# Binding around a proline loop in a fungal protein

A proline, set in a short loop between two helices, is the landmark of this binding site. The target is a carboxymuconolactone decarboxylase-like domain-containing protein from Friedmanniomyces, possibly just one domain of it, and the binder is a helical miniprotein of 77 residues. All structures and binding effects here are computed, and only experiments could confirm them.

Target sequence: MATIQQSAEIGAHSRLPPRPRSELRPDQQAFHDYFHTTISEKAPHPGASERAGNTLFPTLAVLPKTGRTQVDMLALLEEETVGLPADARETASLVTTAFFKSAYVTHIHKMMAIKQKSLTEAQAEMLAQGRRPGDLNEGCEVAWEIAHHLLEVRGPLPQELWDRGNEKFGLEGMVGLVHYVSLLAWTSMGMNAADVPAPGSVE

Starting binder: MKRTRDEKLRIRRRLARRYRRRIRRAIDRGDAARAHRLFSRYVDAHDAAGVPDSPLLVMFFVSGLEPMPDEELEELR

Structure prediction before any mutation:
């Protein structure tokens, strides 16, 4: 994935480039510190908070109270949805990020799905392109249909699709899946508004 | 019989803490190949336990390590 220097290059090509902590308002500085602490506690490497700080954080930091709720939602969803299978989660995630054409967020979730072996490379690539793989397992197929309905069809989720999701994932997993679609829509729109480029598209 | 929600959370937290620490140490030493092997073991451990992995650990792992240069990959062969 991107090094600290590569992530700085990505962020610098956005409409909301990273700013030094010293240039932030005091409330933004407090959010900066919260963001980096939260990531450092969960990340498997010491540079993760700086990399996210160069790309995601600037899109959240202009309104630090609002941005904090987005970070908290991500952390709480992980905690509350332990029963939601990773393959279903990433299927719905890729449907969502591809629908919004968020190159950065789509890339991250494609790599997540491949590296954690929750989807095949072919499945992840098709989903990233906004296409429906023909070989999804039952749980991933339900996740695909739910995400597709919420985004493309819109309006109330049909009762039978709700029932299939509830049966497959349980109530907490079903609600969690819906929340992941919402979170990634929120993130994708923010990243798109800031025009954050995909990794590897910046020299 | 079946694992409770609390048991699944405990397993996820324990595995995430264990592997996060080991992966971080490998990265601190510049041993990217070992970091990738440890991540693969992390995924396998969750599969064996029947408990989904930590999305945040996975997200921050893939955010930080891609791609490995071809030269380093050939050295691992």
């Amino acid at each position: 994935m991107a090094t600290i220097q590569q992530s700085a290059e990505i962020g610098a090509h956005s409409r909301l480039p990273p700013r030094p902590r010293s240039e932030l308002r005091p409330d933004q500085q407090a959010f900066h510190d919260y963001f980096h602490t939260t990531i450092s506690e969960k990340a498997p490497h010491p540079g993760a908070s700086e990399r996210a700080g160069n790309t995601l954080f600037p899109t959240l930091a202009v309104l630090p109270k609002t941005g904090r709720t987005q970070v908290d939602m991500l952390a709480l969803l992980e905690e509350e949805t332990v029963g939601l299978p990773a393959d279903a989660r990433e299927t719905a995630s890729l449907v969502t990020t591809a629908f919004f054409k968020s190159a950065y967020v789509t890339h991250i979730h494609k790599m997540m799905a491949i590296k954690q072996k929750s989807l095949t490379e072919a499945q992840a690539e098709m989903l990233a392109q906004g296409r429906r793989p023909g070989d999804l397992n039952e749980g991933c197929e339900v996740a695909w249909e739910i995400a597709h309905h919420l985004l493309e069809v819109r309006g109330p989720l049909p009762q039978e699709l709700w029932d299939r999701g509830n049966e497959k994932f349980g109530l907490e997993g079903m609600v969690g899946l819906v929340h992941y679609v919402s979170l990634l829509a929120w993130t994708s729109m923010g990243m798109n508004a800031a025009d954050v480029p995909a990794p590897g598209s910046v020299e | 019989m079946k694992r409770t929600r609390d048991e699944k959370l405990r397993i996820r937290r324990r595995l995430a803490r264990r592997y996060r620490r080991r992966i971080r140490r490998a990265i601190d030493r510049g041993d990217a190949a070992r970091a990738h092997r440890l991540f693969s073991r992390y995924v396998d451990a969750h599969d064996a336990a029947g408990v989904p992995d930590s999305p945040l650990l996975v997200m921050f792992f893939v955010s930080g390590l891609e791609p490995m240069p071809d030269e380093e990959l050939e050295e691992l062969r």

The proline is target Pro44, met by binder Arg20, Ile23 and Arg24 from helix 1 and Phe61 from helix 3. Helix 3 also lays nonpolar side chains against target Ile39, Ala43, Leu74 and Met112, while helix 2 faces target Lys115, Gln116 and Lys117. Each mutant is made from and compared with the reference, the best design so far, which at first is the starting binder. All mutations are in the binder.

## The proline loop and the edges of the site

Ile23→Ala is predicted to destabilize the complex greatly. In the reference, this helix 1 isoleucine rests against target Pro44. Alanine offers only a methyl group, probably too short to cover the nonpolar ring. The mutant cannot be placed reliably on the target, so this explanation is inferred from the old contact.

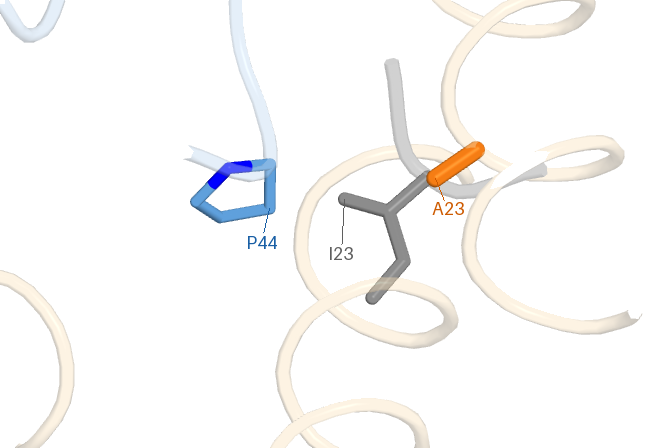
Ile23→Ala beside target Pro44, overlaid on the reference pose, with the old side chain gray, the new one orange and the target blue. Dashes in these pictures mark polar contacts in a single prediction; the text counts only contacts that most of the models share.

The double mutant Ser54→Val/Glu66→Leu is expected to be a much weaker binder. Ser54, in the loop before helix 3, hydrogen-bonds to target Glu78, whereas Glu66, beyond that helix, only grazes target Met1 and Ala2. Valine has no hydroxyl to offer the carboxylate, which makes it the likelier culprit. However, the mutations come together, and the mutant has no dependable bound structure.

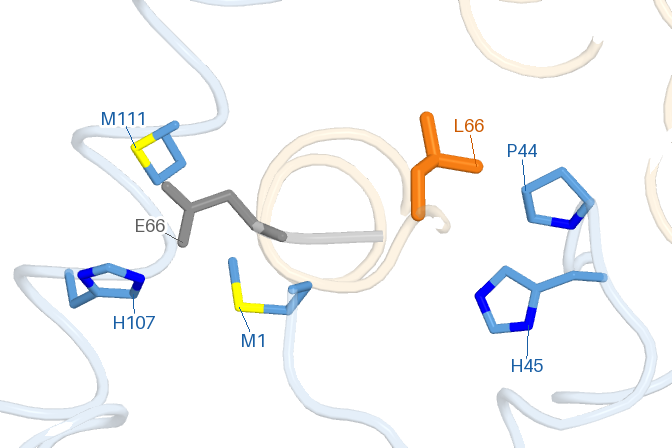
Glu66→Leu overlaid on the reference pose, near target Met1, Pro44, His45, His107 and Met111.

With Phe39→Trp, the prediction is a severely destabilized complex. Phe39 on helix 2 lies against target Lys115, whose long hydrocarbon stem suits an aromatic neighbor. The larger indole may not fit the same space, although the mutant's placement is too uncertain to show a clash.

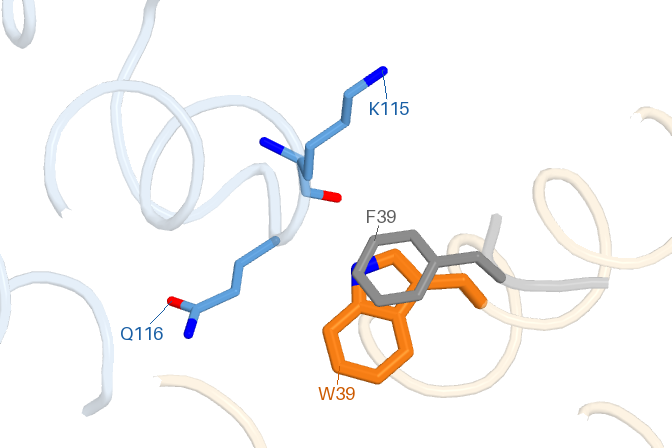
Phe39→Trp with target Lys115 and Gln116.

## The approach to helix 3 and its nonpolar face

Pro52→Met is expected to give a weaker binder. The loop proline only skims target Val82, Leu84, Pro85 and Ala86, and methionine is just as loosely engaged, near residues including target Leu77, Arg89 and Tyr180. Helix 1 gains contact through Arg5 but loses some through Leu9, Arg12 and Arg20. Proline's value may lie in holding the loop's shape.

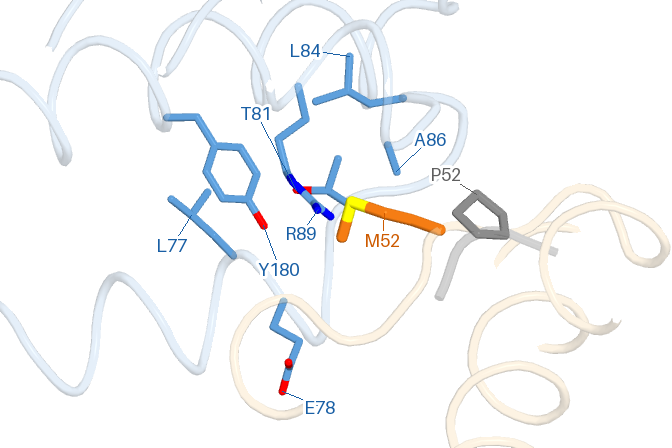
Pro52→Met among target Leu77, Glu78, Leu84, Arg89 and Tyr180.

Combining Ser40→Glu/Ser54→Val is predicted to destabilize the complex sharply, and no trustworthy bound arrangement emerges. Ser40 on helix 2 has only marginal contact with target Lys117. Glutamate could in principle pair with that lysine, but the serine hydrogen bond to target Glu78 is again removed. Suspicion of Val54 grows, though neither mutant isolates it.

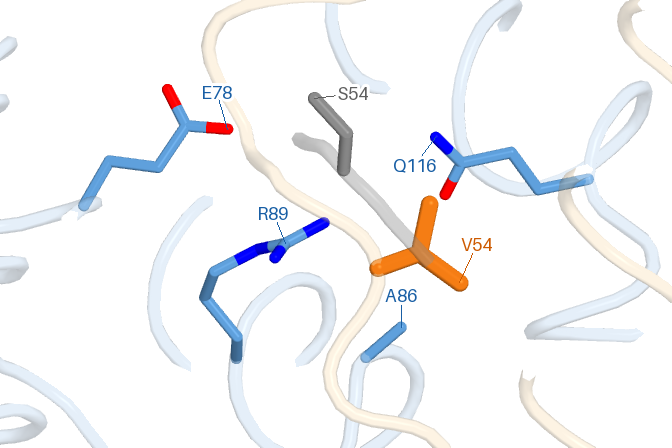
Ser54→Val with target Glu78, Ala86, Arg89 and Gln116.

Phe60→Leu leaves predicted binding about the same. Leucine on helix 3 keeps the ring's contacts with target Ile39 and Ala43 and adds Lys42, while binder Met59 reaches target Leu74. This patch seems to accept nonpolar bulk without requiring an aromatic ring. The starting binder remains the reference.

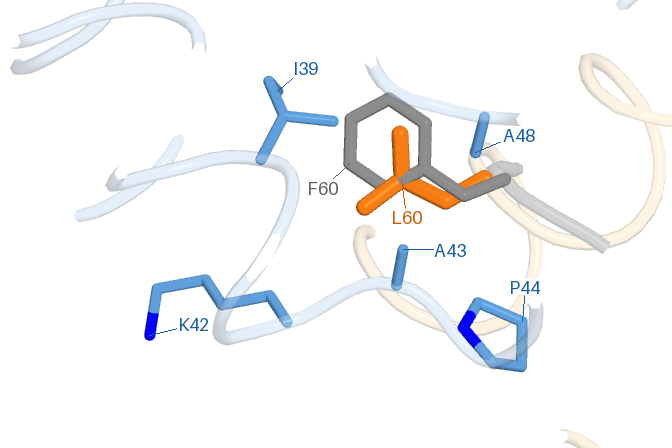
Phe60→Leu with target Ile39, Lys42, Ala43, Pro44 and Ala48.

The mutant Asp53→Pro/Leu57→Val is expected to be a much stronger binder. Asp53 gives up a hydrogen bond to target Gln116, and proline only brushes that residue and Arg89. Val57, though smaller than leucine, settles against target Lys42 and Pro44, which Leu57 hardly reaches. Binder Val43 also gains contact with target Lys117, and binder Leu56 with target Ala75.

Proline may stiffen the entry to helix 3, and valine may let the helix seat more closely, but their contributions cannot be separated. Both mutations carry forward in the new reference.

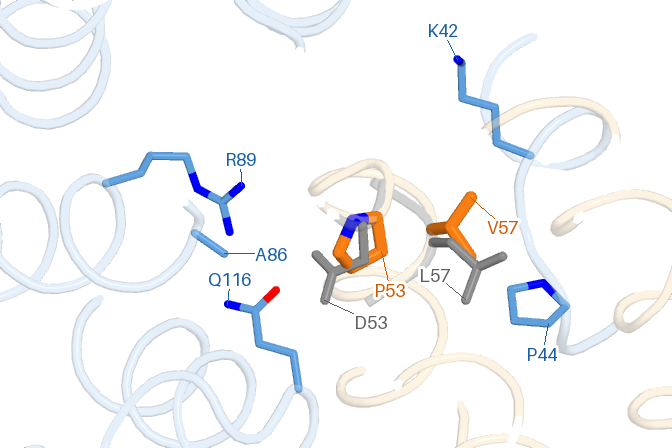
Asp53→Pro/Leu57→Val with target Lys42, Pro44, Ala86, Arg89 and Gln116.

Leu56→Arg/Phe60→Trp is predicted to destabilize the complex heavily. Leu56 nestles among target Lys42, Leu74, Ala75 and Glu78, and Phe60 covers target Ile39, Ala43 and Ala48. Adding charge and bulk on successive helical turns plausibly disrupts this close-fitting face, but the mutant's binding geometry is too uncertain to assign blame.

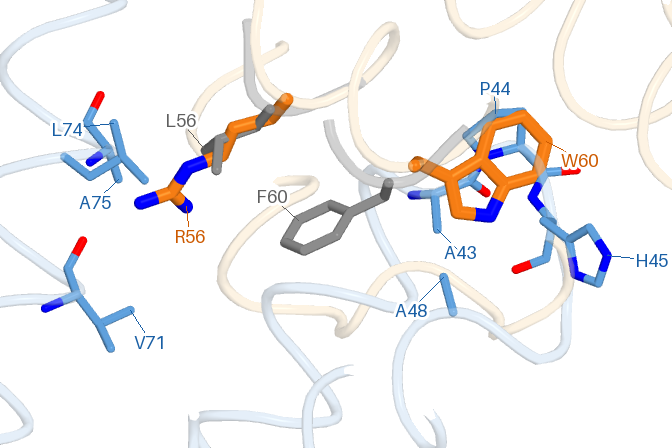
Leu56→Arg/Phe60→Trp overlaid on the reference pose, with target Ala43, Pro44, Ala48, Leu74 and Ala75.

Val51→Phe makes no appreciable difference to predicted stability and is not kept. The ring lies against target Val82, which valine scarcely reaches. Binder Arg5 and Pro52 gain contacts too, while Arg24 loses its packing against target Pro44. Extra contact at the rim does not necessarily pay.

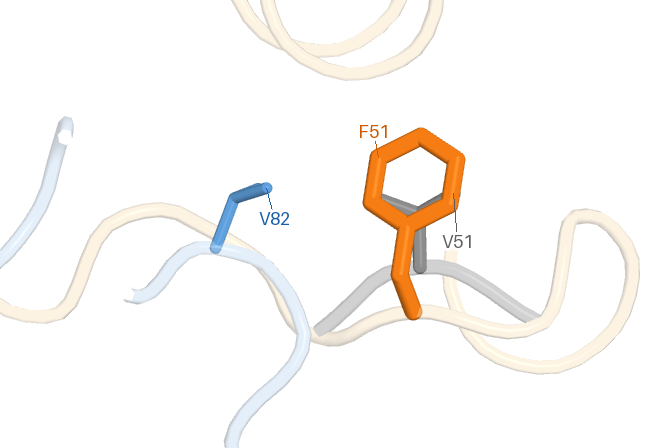
Val51→Phe beside target Val82.

A weaker binder is expected from Arg5→Lys/Leu56→Arg. Position 5 on helix 1 trades a salt bridge with target Glu172 for one with Glu79. Arg56 keeps contact with target Leu74 and Ala75 and forms a salt bridge with Glu78, but it loses the backbone hydrogen bond to Glu78 and puts positive charge near target Lys42.

Binder Lys8 gains hydrogen bonds to the target backbone, while Leu9 and Arg12 lose their packing against target Val82. Repulsion and lost packing may outweigh the new polar contacts, and either mutation could contribute.

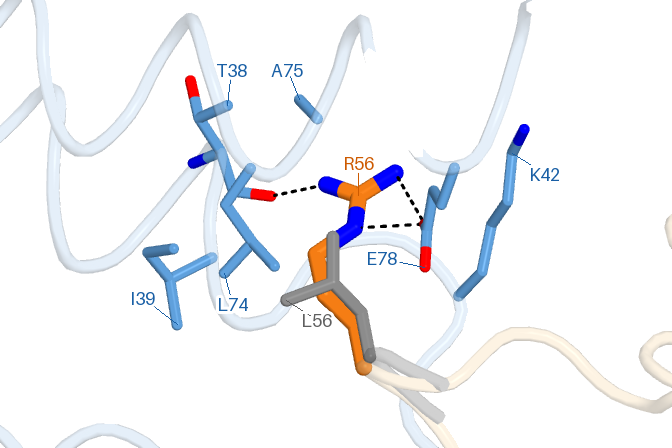
Leu56→Arg among target Thr38, Ile39, Lys42, Leu74, Ala75 and Glu78.

## Along helix 3 and its neighboring helix

His36→Phe/Val57→Ser is predicted to destabilize the complex markedly. Phe36 on helix 2 leans against target Lys115, which histidine only grazes. Ser57 hydrogen-bonds to the backbone of target Lys42 but gives up valine's packing against Lys42 and Pro44, and binder Arg24 loses its hydrogen bond to the backbone of target Ser40. A hydroxyl must shed water to bond here, so it may be poor compensation for nonpolar cover, although Phe36 could share the blame.

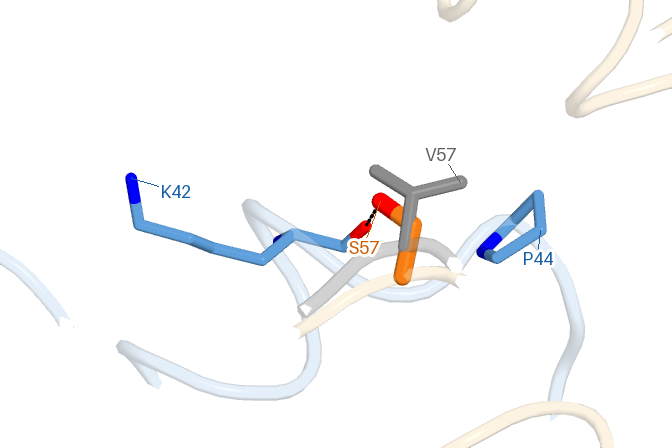
Val57→Ser with target Lys42 and Pro44.

Ser63→Ile is predicted to stabilize the complex. Near the end of helix 3, serine makes only glancing contact with target Ala2, Arg51 and Ile108. Isoleucine fits against target Ala48, Ala52 and Ile108, and its backbone hydrogen-bonds to Arg51. Binder Pro67 also gains contact with target Gln6. The small alanines probably leave a nonpolar hollow that isoleucine fills better than serine. This mutant becomes the reference.

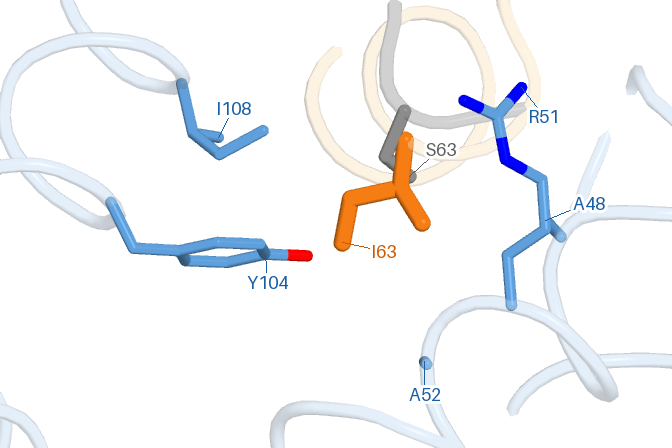
Ser63→Ile with target Ala48, Arg51, Ala52, Tyr104 and Ile108.

On this background, Phe60→Leu is expected to bind about as well as the reference, and it is not adopted. Leucine retains target Ile39, Ala43 and Ala48 and adds Lys42. Binder Leu56 loses packing against target Leu74, Ala75 and Glu78, without evident net cost. Leucine is thus tolerated at position 60 in two backgrounds.

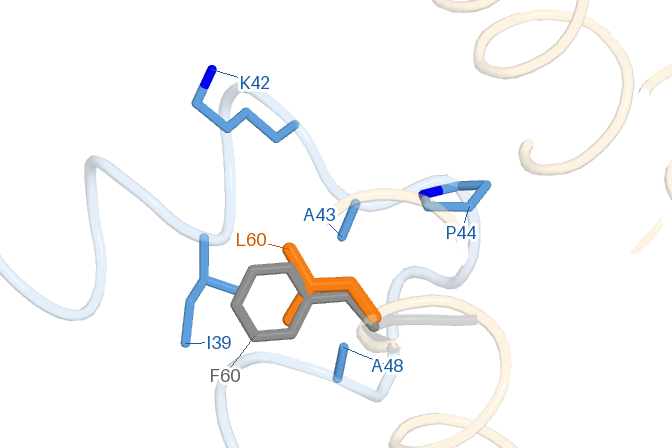
Phe60→Leu amid target Ile39, Lys42, Ala43, Pro44 and Ala48.

The pair Ser54→Glu/Phe60→Ile is expected to make a weaker binder. Ile60 touches the same target residues as phenylalanine. Glu54 gains a salt bridge with target Lys42, but replaces the hydrogen bond to target Glu78 with a close approach of two negative charges. That repulsion is the more obvious explanation, though a cost from isoleucine's branched shape cannot be excluded.

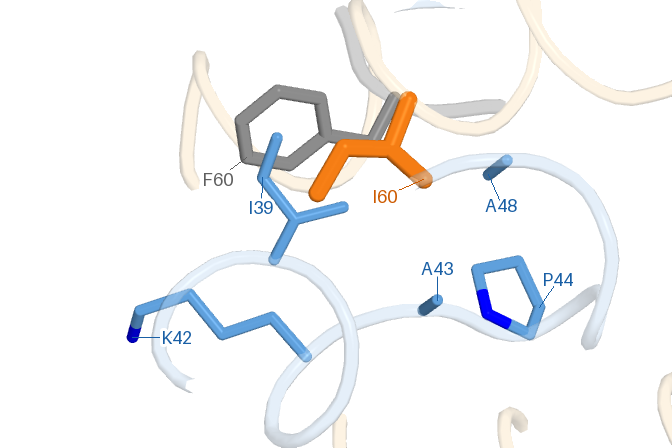
Phe60→Ile with target Ile39, Lys42, Ala43, Pro44 and Ala48.

For Leu56→Phe, predicted stability is essentially unchanged, and leucine stays. The ring keeps contact with target Lys42 and Leu74 and exchanges packing against Ala75 and Glu78 for Thr38 and Ile39. The backbone hydrogen bond to Glu78 survives, while binder Val57 loses contact with target Lys42. Either nonpolar shape appears to serve.

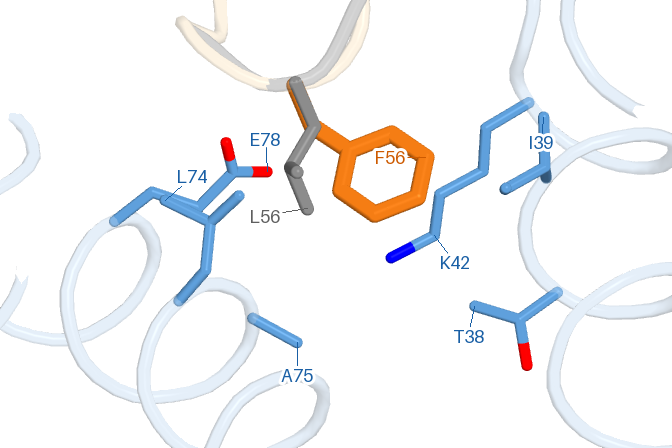
Leu56→Phe among target Thr38, Ile39, Lys42, Leu74, Ala75 and Glu78.

## The interface as a whole

The best design of the series carries Asp53→Pro/Leu57→Val/Ser63→Ile. It is expected to be a much stronger binder than the starting design, and its interface is modelled with confidence.

Final binder: MKRTRDEKLRIRRRLARRYRRRIRRAIDRGDAARAHRLFSRYVDAHDAAGVPPSPLVVMFFVIGLEPMPDEELEELR

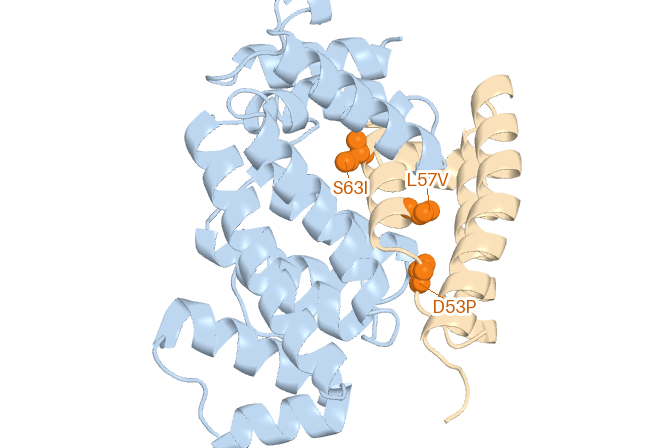
The whole final complex, with the target pale blue, the binder pale orange and side chains that differ from the start as orange spheres.

The predictions favor close nonpolar cover around target Pro44, from binder Ile23 and from Val57, whose benefit is seen only together with Pro53. Along helix 3, they favor leucine or phenylalanine at positions 56 and 60, and isoleucine at 63 against target Ala48, Ala52 and Ile108. In the preceding loop, they favor Pro52 and a small hydrogen-bond donor, Ser54, facing target Glu78, though the evidence for serine comes from double mutants. On helix 2, phenylalanine at 39 suits target Lys115.

They disfavor shrinking Ile23 to alanine or enlarging Phe39 to tryptophan. With the caution due to paired mutations, they also argue against valine or glutamate at 54, arginine at 56 and serine at 57. Overall, they favor well-fitted nonpolar side chains on helix 3 over new polar contacts that sacrifice packing or bring like charges together near target Lys42 and Glu78.